Interviewer: The target is ribose 5-phosphate isomerase B from Neorickettsia: MRVSIGADHAGFALKAVLIDFFKARGCSPVDRGAYCSDVSDYPDFAKSVSLDVLDGRVDFGILICGSGIGMSITANRYKKIRAALCYDVRAAKMAREHNDANVLCLAGRALTVSRCLEIVEVFVSSEFSCEERHKKRIEKIDVGGE

The starting minibinder is: MSRTERMLRIVTRMIAIVRPMMRYQDRRNAGDGDGNFGYDPVQIALIRMYLFLLRIRYRLQQALA

Computed backbone of the complex, before any changes:
Amino acid sequence: MRVSIGADHAGFALKAVLIDFFKARGCSPVDRGAYCSDVSDYPDFAKSVSLDVLDGRVDFGILICGSGIGMSITANRYKKIRAALCYDVRAAKMAREHNDANVLCLAGRALTVSRCLEIVEVFVSSEFSCEERHKKRIEKIDVGGE
Amino acid sequence: MSRTERMLRIVTRMIAIVRPMMRYQDRRNAGDGDGNFGYDPVQIALIRMYLFLLRIRYRLQQALA
């Protein structure tokens, strides 16, 4: 399993924990920054991670900012990105099973480390159900906003 | 049961103990508002222990594969 991770300053510490979490599971995640805790602009990291997903370099992206909202908005501007902002494990499971989400967004200032680890674990271990009603709805996402 | 299998069971149980301790410590710190790791050396130590145990479990799982 291949993962790309990006965060602004509000998610910097959580990103470091997630990198160690994936390494402890035998993975080598791609770290797209930020690389320090200085104030930074979340859209730059959303772009880098989204491109890693679209170019097939990784299976999933993870994006962290203060609330996760800005990361979700920005990542969803990239066609074929399905970024899910998840505050609990049920949202993470549903995002994978029903929406085939390929990017997870996390709130670095609203969630505890233990909750984030549970959310990430559920997100990366859940599979898309492949039901026809969900496939049809996903196709409509890509034609929306034209 | 092999020594490696026994060790894997022990490490798995230790992970099951440490994870709730991390959640409890997070709840104690929630009054601070931000969940900043720099505030709480106990939480930092628990996270490091948890990640170390995950690494050991992975190595034991590979040895049994």

Designer: Every structure and binding outcome here is a computer prediction, not a measurement.

Interviewer: The binder's Gly38, in helix 2, has no lasting contact with the target. Is leucine in place of Gly38 an upgrade?

Designer: Yes, a large predicted upgrade, and this becomes the best design so far. Leu38 rests against the target's Ala13, while the binder's Asp34 and Gln43 gain contacts with target Arg109 and Val113, respectively. Leucine probably adds nonpolar contact and steadies the helix.

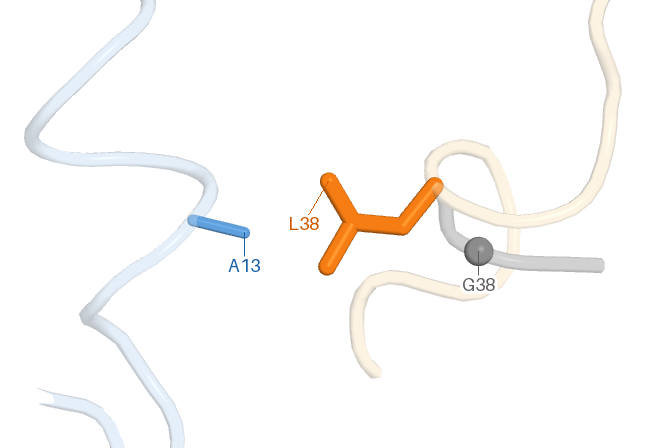
Leucine (orange) in place of Gly38 (gray), with the target's Ala13 in blue. In every panel, a dashed line is a polar contact in that particular model; a bond that most other predictions lack is treated as absent in the text.

Interviewer: Binder Asp26, in helix 1, hydrogen-bonds to target Thr112 and Ser114, and binder loop residue Gly33 grazes the target's loop from Gly108 to Thr112. True or false: threonine in place of Asp26, with histidine in place of Gly33, would boost affinity.

Designer: False; predicted affinity falls sharply, and no reliable bound arrangement emerges. Threonine may not reproduce aspartate's hydrogen bonds, or histidine may crowd the loop.

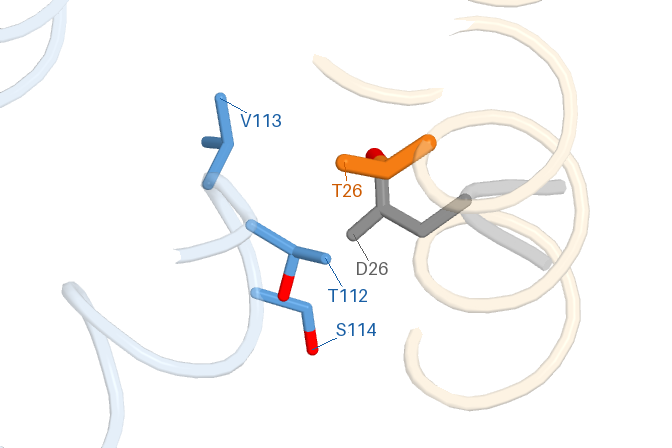
Threonine in place of Asp26, with target Thr112, Val113 and Ser114.

Interviewer: With glutamate in place of Asp26, facing those same hydrogen-bond partners, would binding suffer?

Designer: No, it is predicted to hold steady. Glu26 still bonds to target Thr112 and Ser114, suggesting that either carboxylate serves. Binder Met22 and Asp32 gain contacts, while Asp34, Leu38 and Gln43 lose theirs. Asp26 stays.

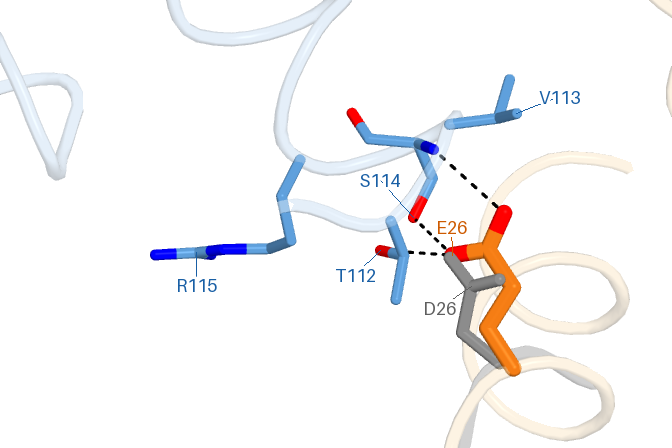
Glutamate in place of Asp26, with target Thr112, Val113, Ser114 and Arg115.

Interviewer: The binder's loop residue Asp34 lies against target Arg109. Estimate whether tyrosine in place of Asp34 improves, impairs or maintains binding.

Designer: It likely maintains binding, by the prediction. Tyr34 touches target Arg109 and Ala110, so the negative charge seems dispensable, but the mutation is not kept.

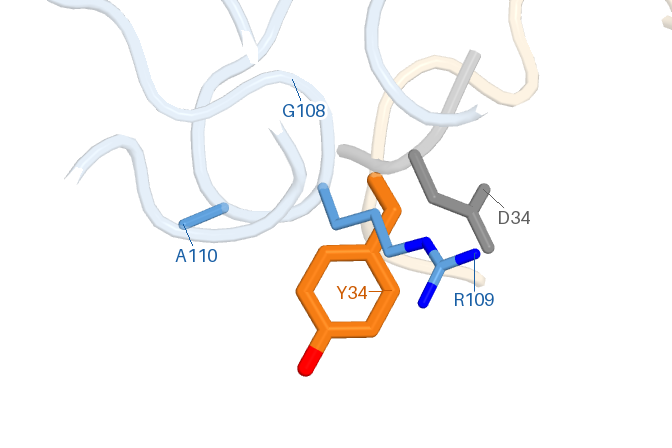
Tyrosine in place of Asp34, with target Gly108, Arg109 and Ala110.

Interviewer: Binder Asp26 bonds to target Thr112 and Ser114, and binder Ile47, in helix 3, touches target Val113. Would threonine in place of Asp26, with methionine in place of Ile47, bind any differently from the best design so far?

Designer: Yes, far more weakly in the prediction, with no dependable placement on the target. Both mutants carrying Thr26 fare badly, which casts suspicion on losing the carboxylate, though neither isolates that mutation.

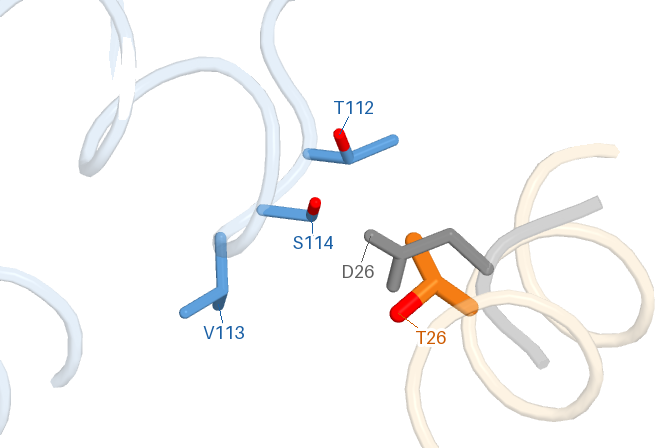
Threonine in place of Asp26, with target Thr112, Val113 and Ser114.

Interviewer: Binder Gly35, in helix 2, brushes target Gly108, and binder Arg55, in helix 3, leans on target Ala24. Is asparagine in place of Gly35, with tyrosine in place of Arg55, an upgrade?

Designer: No, more of a predicted sidegrade, and neither is kept. Asn35 hydrogen-bonds to the backbone of target Gly108, and Tyr55 preserves the Ala24 contact. The contacts don't explain why the added bond brings no gain.

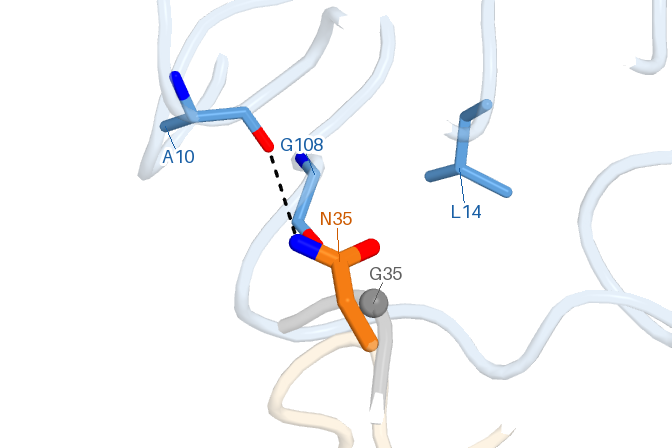
Asparagine in place of Gly35, with target Ala10, Leu14 and Gly108.

Interviewer: Binder Gly33 skims the target's loop, and binder Gln43, in helix 3, meets target Val113. True or false: proline in place of Gly33, with asparagine in place of Gln43, would boost affinity.

Designer: False; computed affinity drops a long way. Neither new residue keeps a lasting contact, and binder Asp34 and Phe37 lose touch with target Arg109 and Val17, respectively. Proline may distort the binder's loop and asparagine may be too short, but their effects cannot be separated.

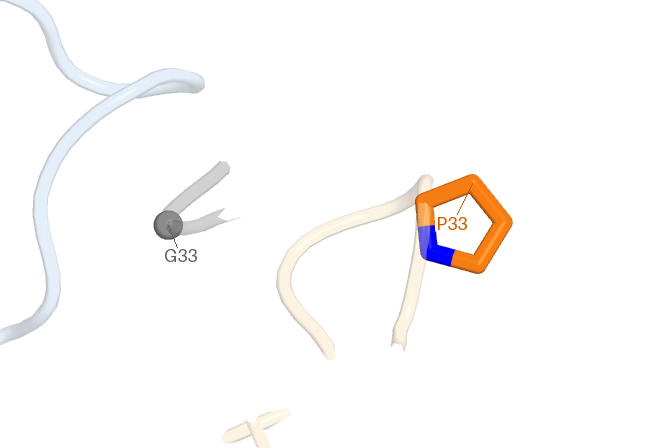
Proline in place of Gly33, with the earlier binder laid onto the new pose and no target residue near enough to draw.

Interviewer: Binder Phe37, in helix 2, contacts target Ala13, Val17 and Val113, while binder Leu51, in helix 3, contacts target Asp20 and Phe21. With histidine in place of Phe37 and lysine in place of Leu51, would binding suffer?

Designer: Yes, modelled binding suffers badly, leaving no trustworthy complex. Both mutations bring polar groups to a largely nonpolar surface, so either could be responsible.

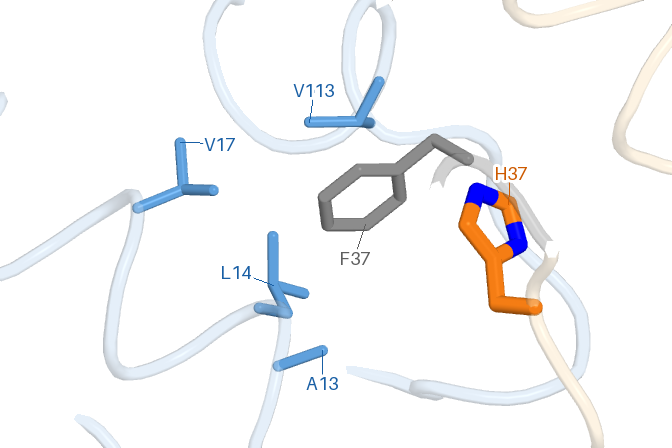
Histidine in place of Phe37, laid onto the earlier design's pose, with target Ala13, Leu14, Val17 and Val113.

Interviewer: Binder Arg23, in helix 1, forms a salt bridge with target Glu118, and binder Asp34 touches target Arg109. Estimate whether lysine in place of Arg23, with proline in place of Asp34, improves, impairs or maintains binding.

Designer: The mutant is expected to maintain it. Lys23 keeps the salt bridge and Pro34 the Arg109 contact, which probably explains the even result. Neither carries forward.

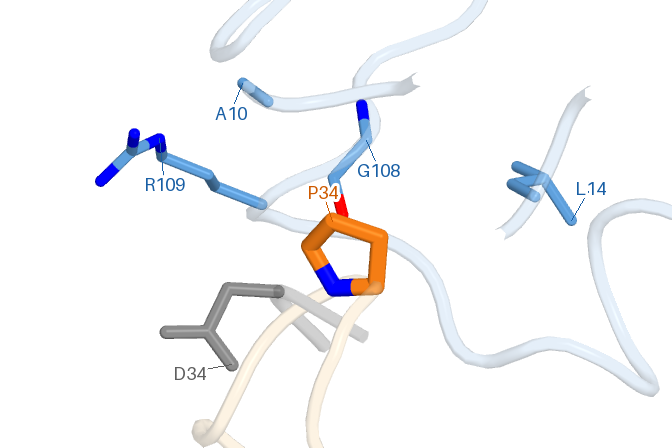
Proline in place of Asp34, with target Ala10, Leu14, Gly108 and Arg109.

Interviewer: Would tyrosine in place of Leu51, the binder residue against target Asp20 and Phe21, change binding relative to the best design so far?

Designer: Yes, predicted binding is much weaker, and the binder's position becomes uncertain. The ring is probably too bulky for the space leucine fills against this target helix.

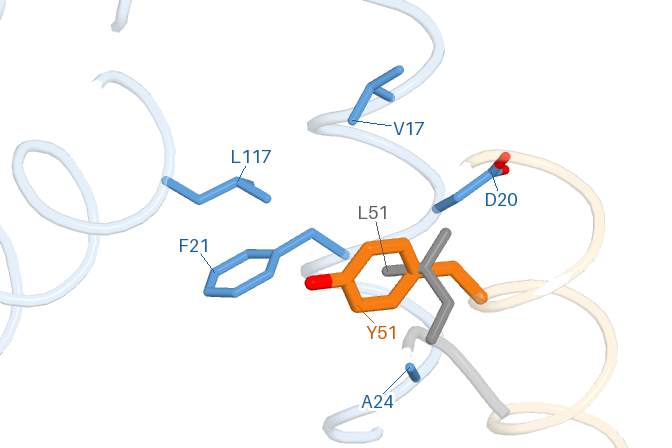
Tyrosine in place of Leu51, with target Val17, Asp20, Phe21, Ala24 and Leu117.

Interviewer: Binder Tyr58, in helix 3, lies on target Arg25 and Gly26. Is histidine in place of Tyr58 an upgrade?

Designer: No, a sidegrade in the prediction, so the best design so far is unchanged. His58 touches the same residues, suggesting that either ring fits.

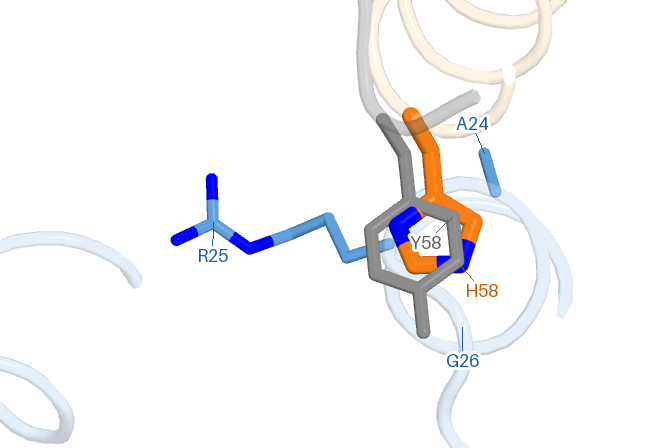
Histidine in place of Tyr58, with target Ala24, Arg25 and Gly26.

Interviewer: Binder Asp34 still touches target Arg109, and binder Tyr58 touches target Arg25 and Gly26. True or false: alanine in place of Asp34, with histidine in place of Tyr58, would boost affinity.

Designer: True, predicted affinity goes up, and both join Leu38 in the best design so far. Ala34 nestles against target Leu14 and makes backbone-to-backbone hydrogen bonds with target Gly108 and Leu111. His58 keeps the old contacts, while binder Tyr50 loses target Leu117. Since His58 alone changes little, Ala34 probably drives the gain. Unlike tyrosine or proline, it is both small and able to donate a backbone hydrogen bond, which may let the loops pair.

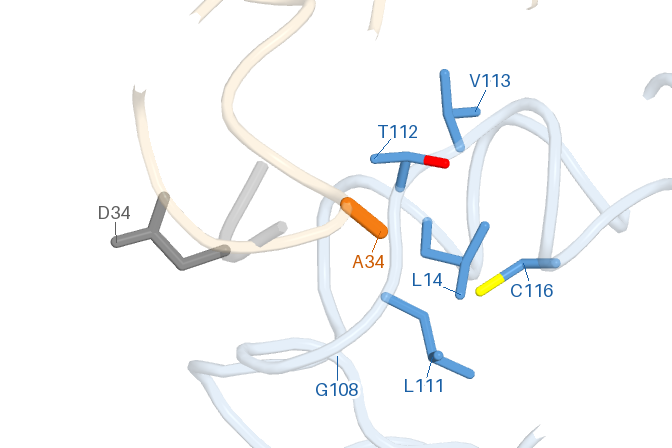
Alanine in place of Asp34, with the earlier binder laid onto the new pose and target residues including Leu14, Gly108 and Leu111.

Interviewer: Binder Asp26 bonds to target Thr112 and Ser114, and binder Leu51 meets target Asp20 and Phe21. With glutamate in place of Asp26 and tyrosine in place of Leu51, would binding suffer?

Designer: Yes, it is predicted to suffer greatly, with no convincing bound structure. Tyr51 is the likely cause, since it is harmful alone while Glu26 is tolerated.

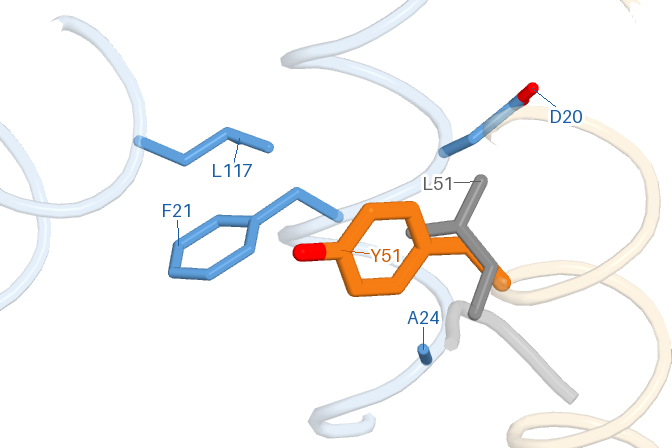
Tyrosine in place of Leu51, with target Asp20, Phe21, Ala24 and Leu117.

Interviewer: Binder Arg23 pairs with target Glu118, and binder Leu54, in helix 3, presses on target Phe21. Estimate whether methionine in place of Arg23, with alanine in place of Leu54, improves, impairs or maintains binding.

Designer: It likely impairs binding severely, by the prediction, and no clear binding mode remains. Methionine cannot form the salt bridge and alanine would cover less of Phe21; either loss might account for it.

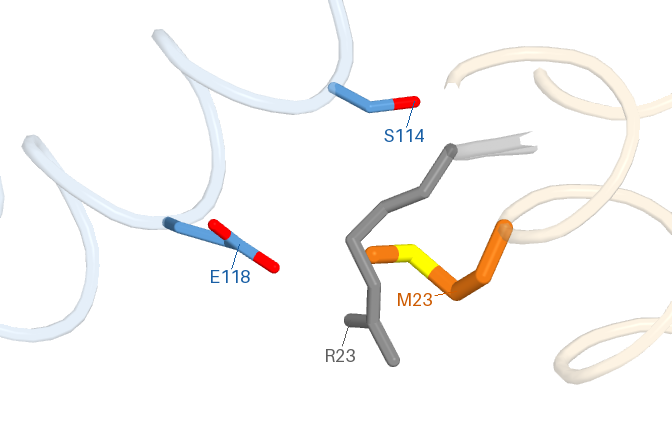
Methionine in place of Arg23, with target Ser114 and Glu118.

Interviewer: Binder Gln43 touches target Val113, and binder Leu51 sits against target Asp20 and Phe21. Would glutamate in place of Gln43, with tyrosine in place of Leu51, bind any differently from the best design so far?

Designer: Yes, far more weakly as modelled, without a reliable placement. Crowding by Tyr51 could explain it all, so the effect of Glu43 remains unknown.

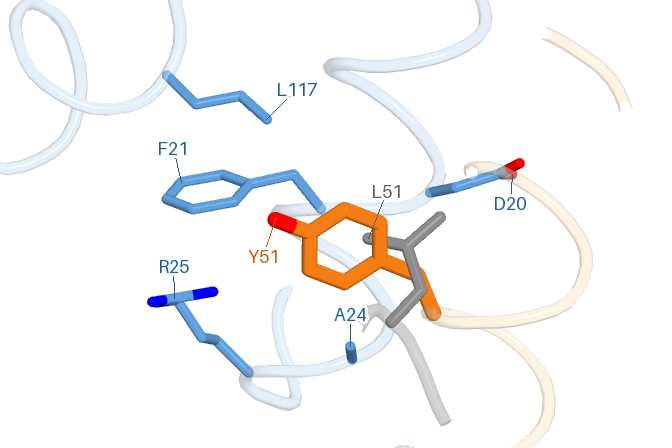
Tyrosine in place of Leu51, with target Asp20, Phe21, Ala24, Arg25 and Leu117.

Interviewer: Binder Arg19, in helix 1, forms a salt bridge with target Glu121, and binder Gly35 only just reaches target Ala13 and Gly108. Is lysine in place of Arg19, with alanine in place of Gly35, an upgrade?

Designer: Yes, a predicted upgrade, and both are kept. Lys19 retains the salt bridge and Ala35 the same faint contacts, so the contacts don't explain the gain. Alanine may stabilize helix 2, but neither mutation is tested alone.

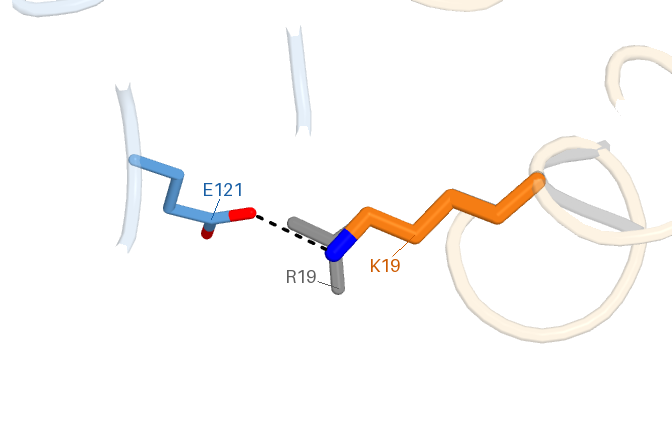
Lysine in place of Arg19, with target Glu121.

Interviewer: Which design is best overall?

Designer: The one carrying Lys19, Ala34, Ala35, Leu38 and His58, predicted to bind far better than the start, with a confidently modelled interface: MSRTERMLRIVTRMIAIVKPMMRYQDRRNAGDGAANFLYDPVQIALIRMYLFLLRIRHRLQQALA

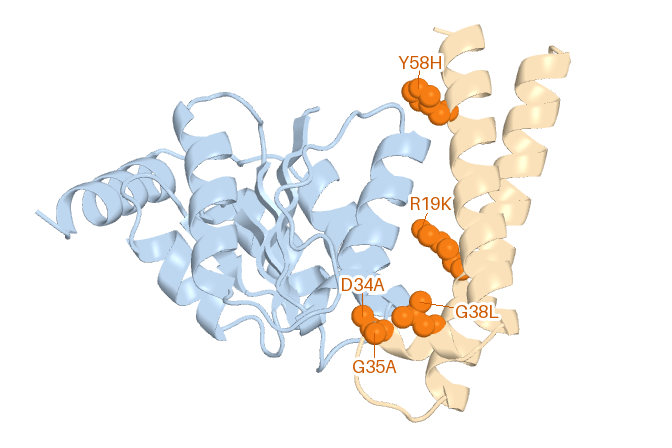
The whole final complex, with the target pale blue, the binder pale orange and the side chains that differ from the start as orange spheres.

Interviewer: What does this target want from a binder?

Designer: The predictions favor nonpolar side chains against its helices: binder Phe37 and Leu38 at target Ala13, binder Phe37 and Ile47 at target Val113, and binder Tyr50, Leu51 and Leu54 around target Phe21. They also favor a carboxylate at binder position 26 for target Thr112 and Ser114, and arginine or lysine at 19 and 23 for target Glu121 and Glu118. Small residues suit binder positions 33 to 35, where the backbones of Gly33 and Ala34 pair with the target's loop. Binder positions 55 and 58 appear more forgiving.

The clearest thing to avoid is tyrosine at 51. With less certainty, because these mutations come in pairs, the predictions also disfavor threonine at 26, replacing Gly33, polar residues at 37 and 51, and removing the charge at 23 while shrinking Leu54.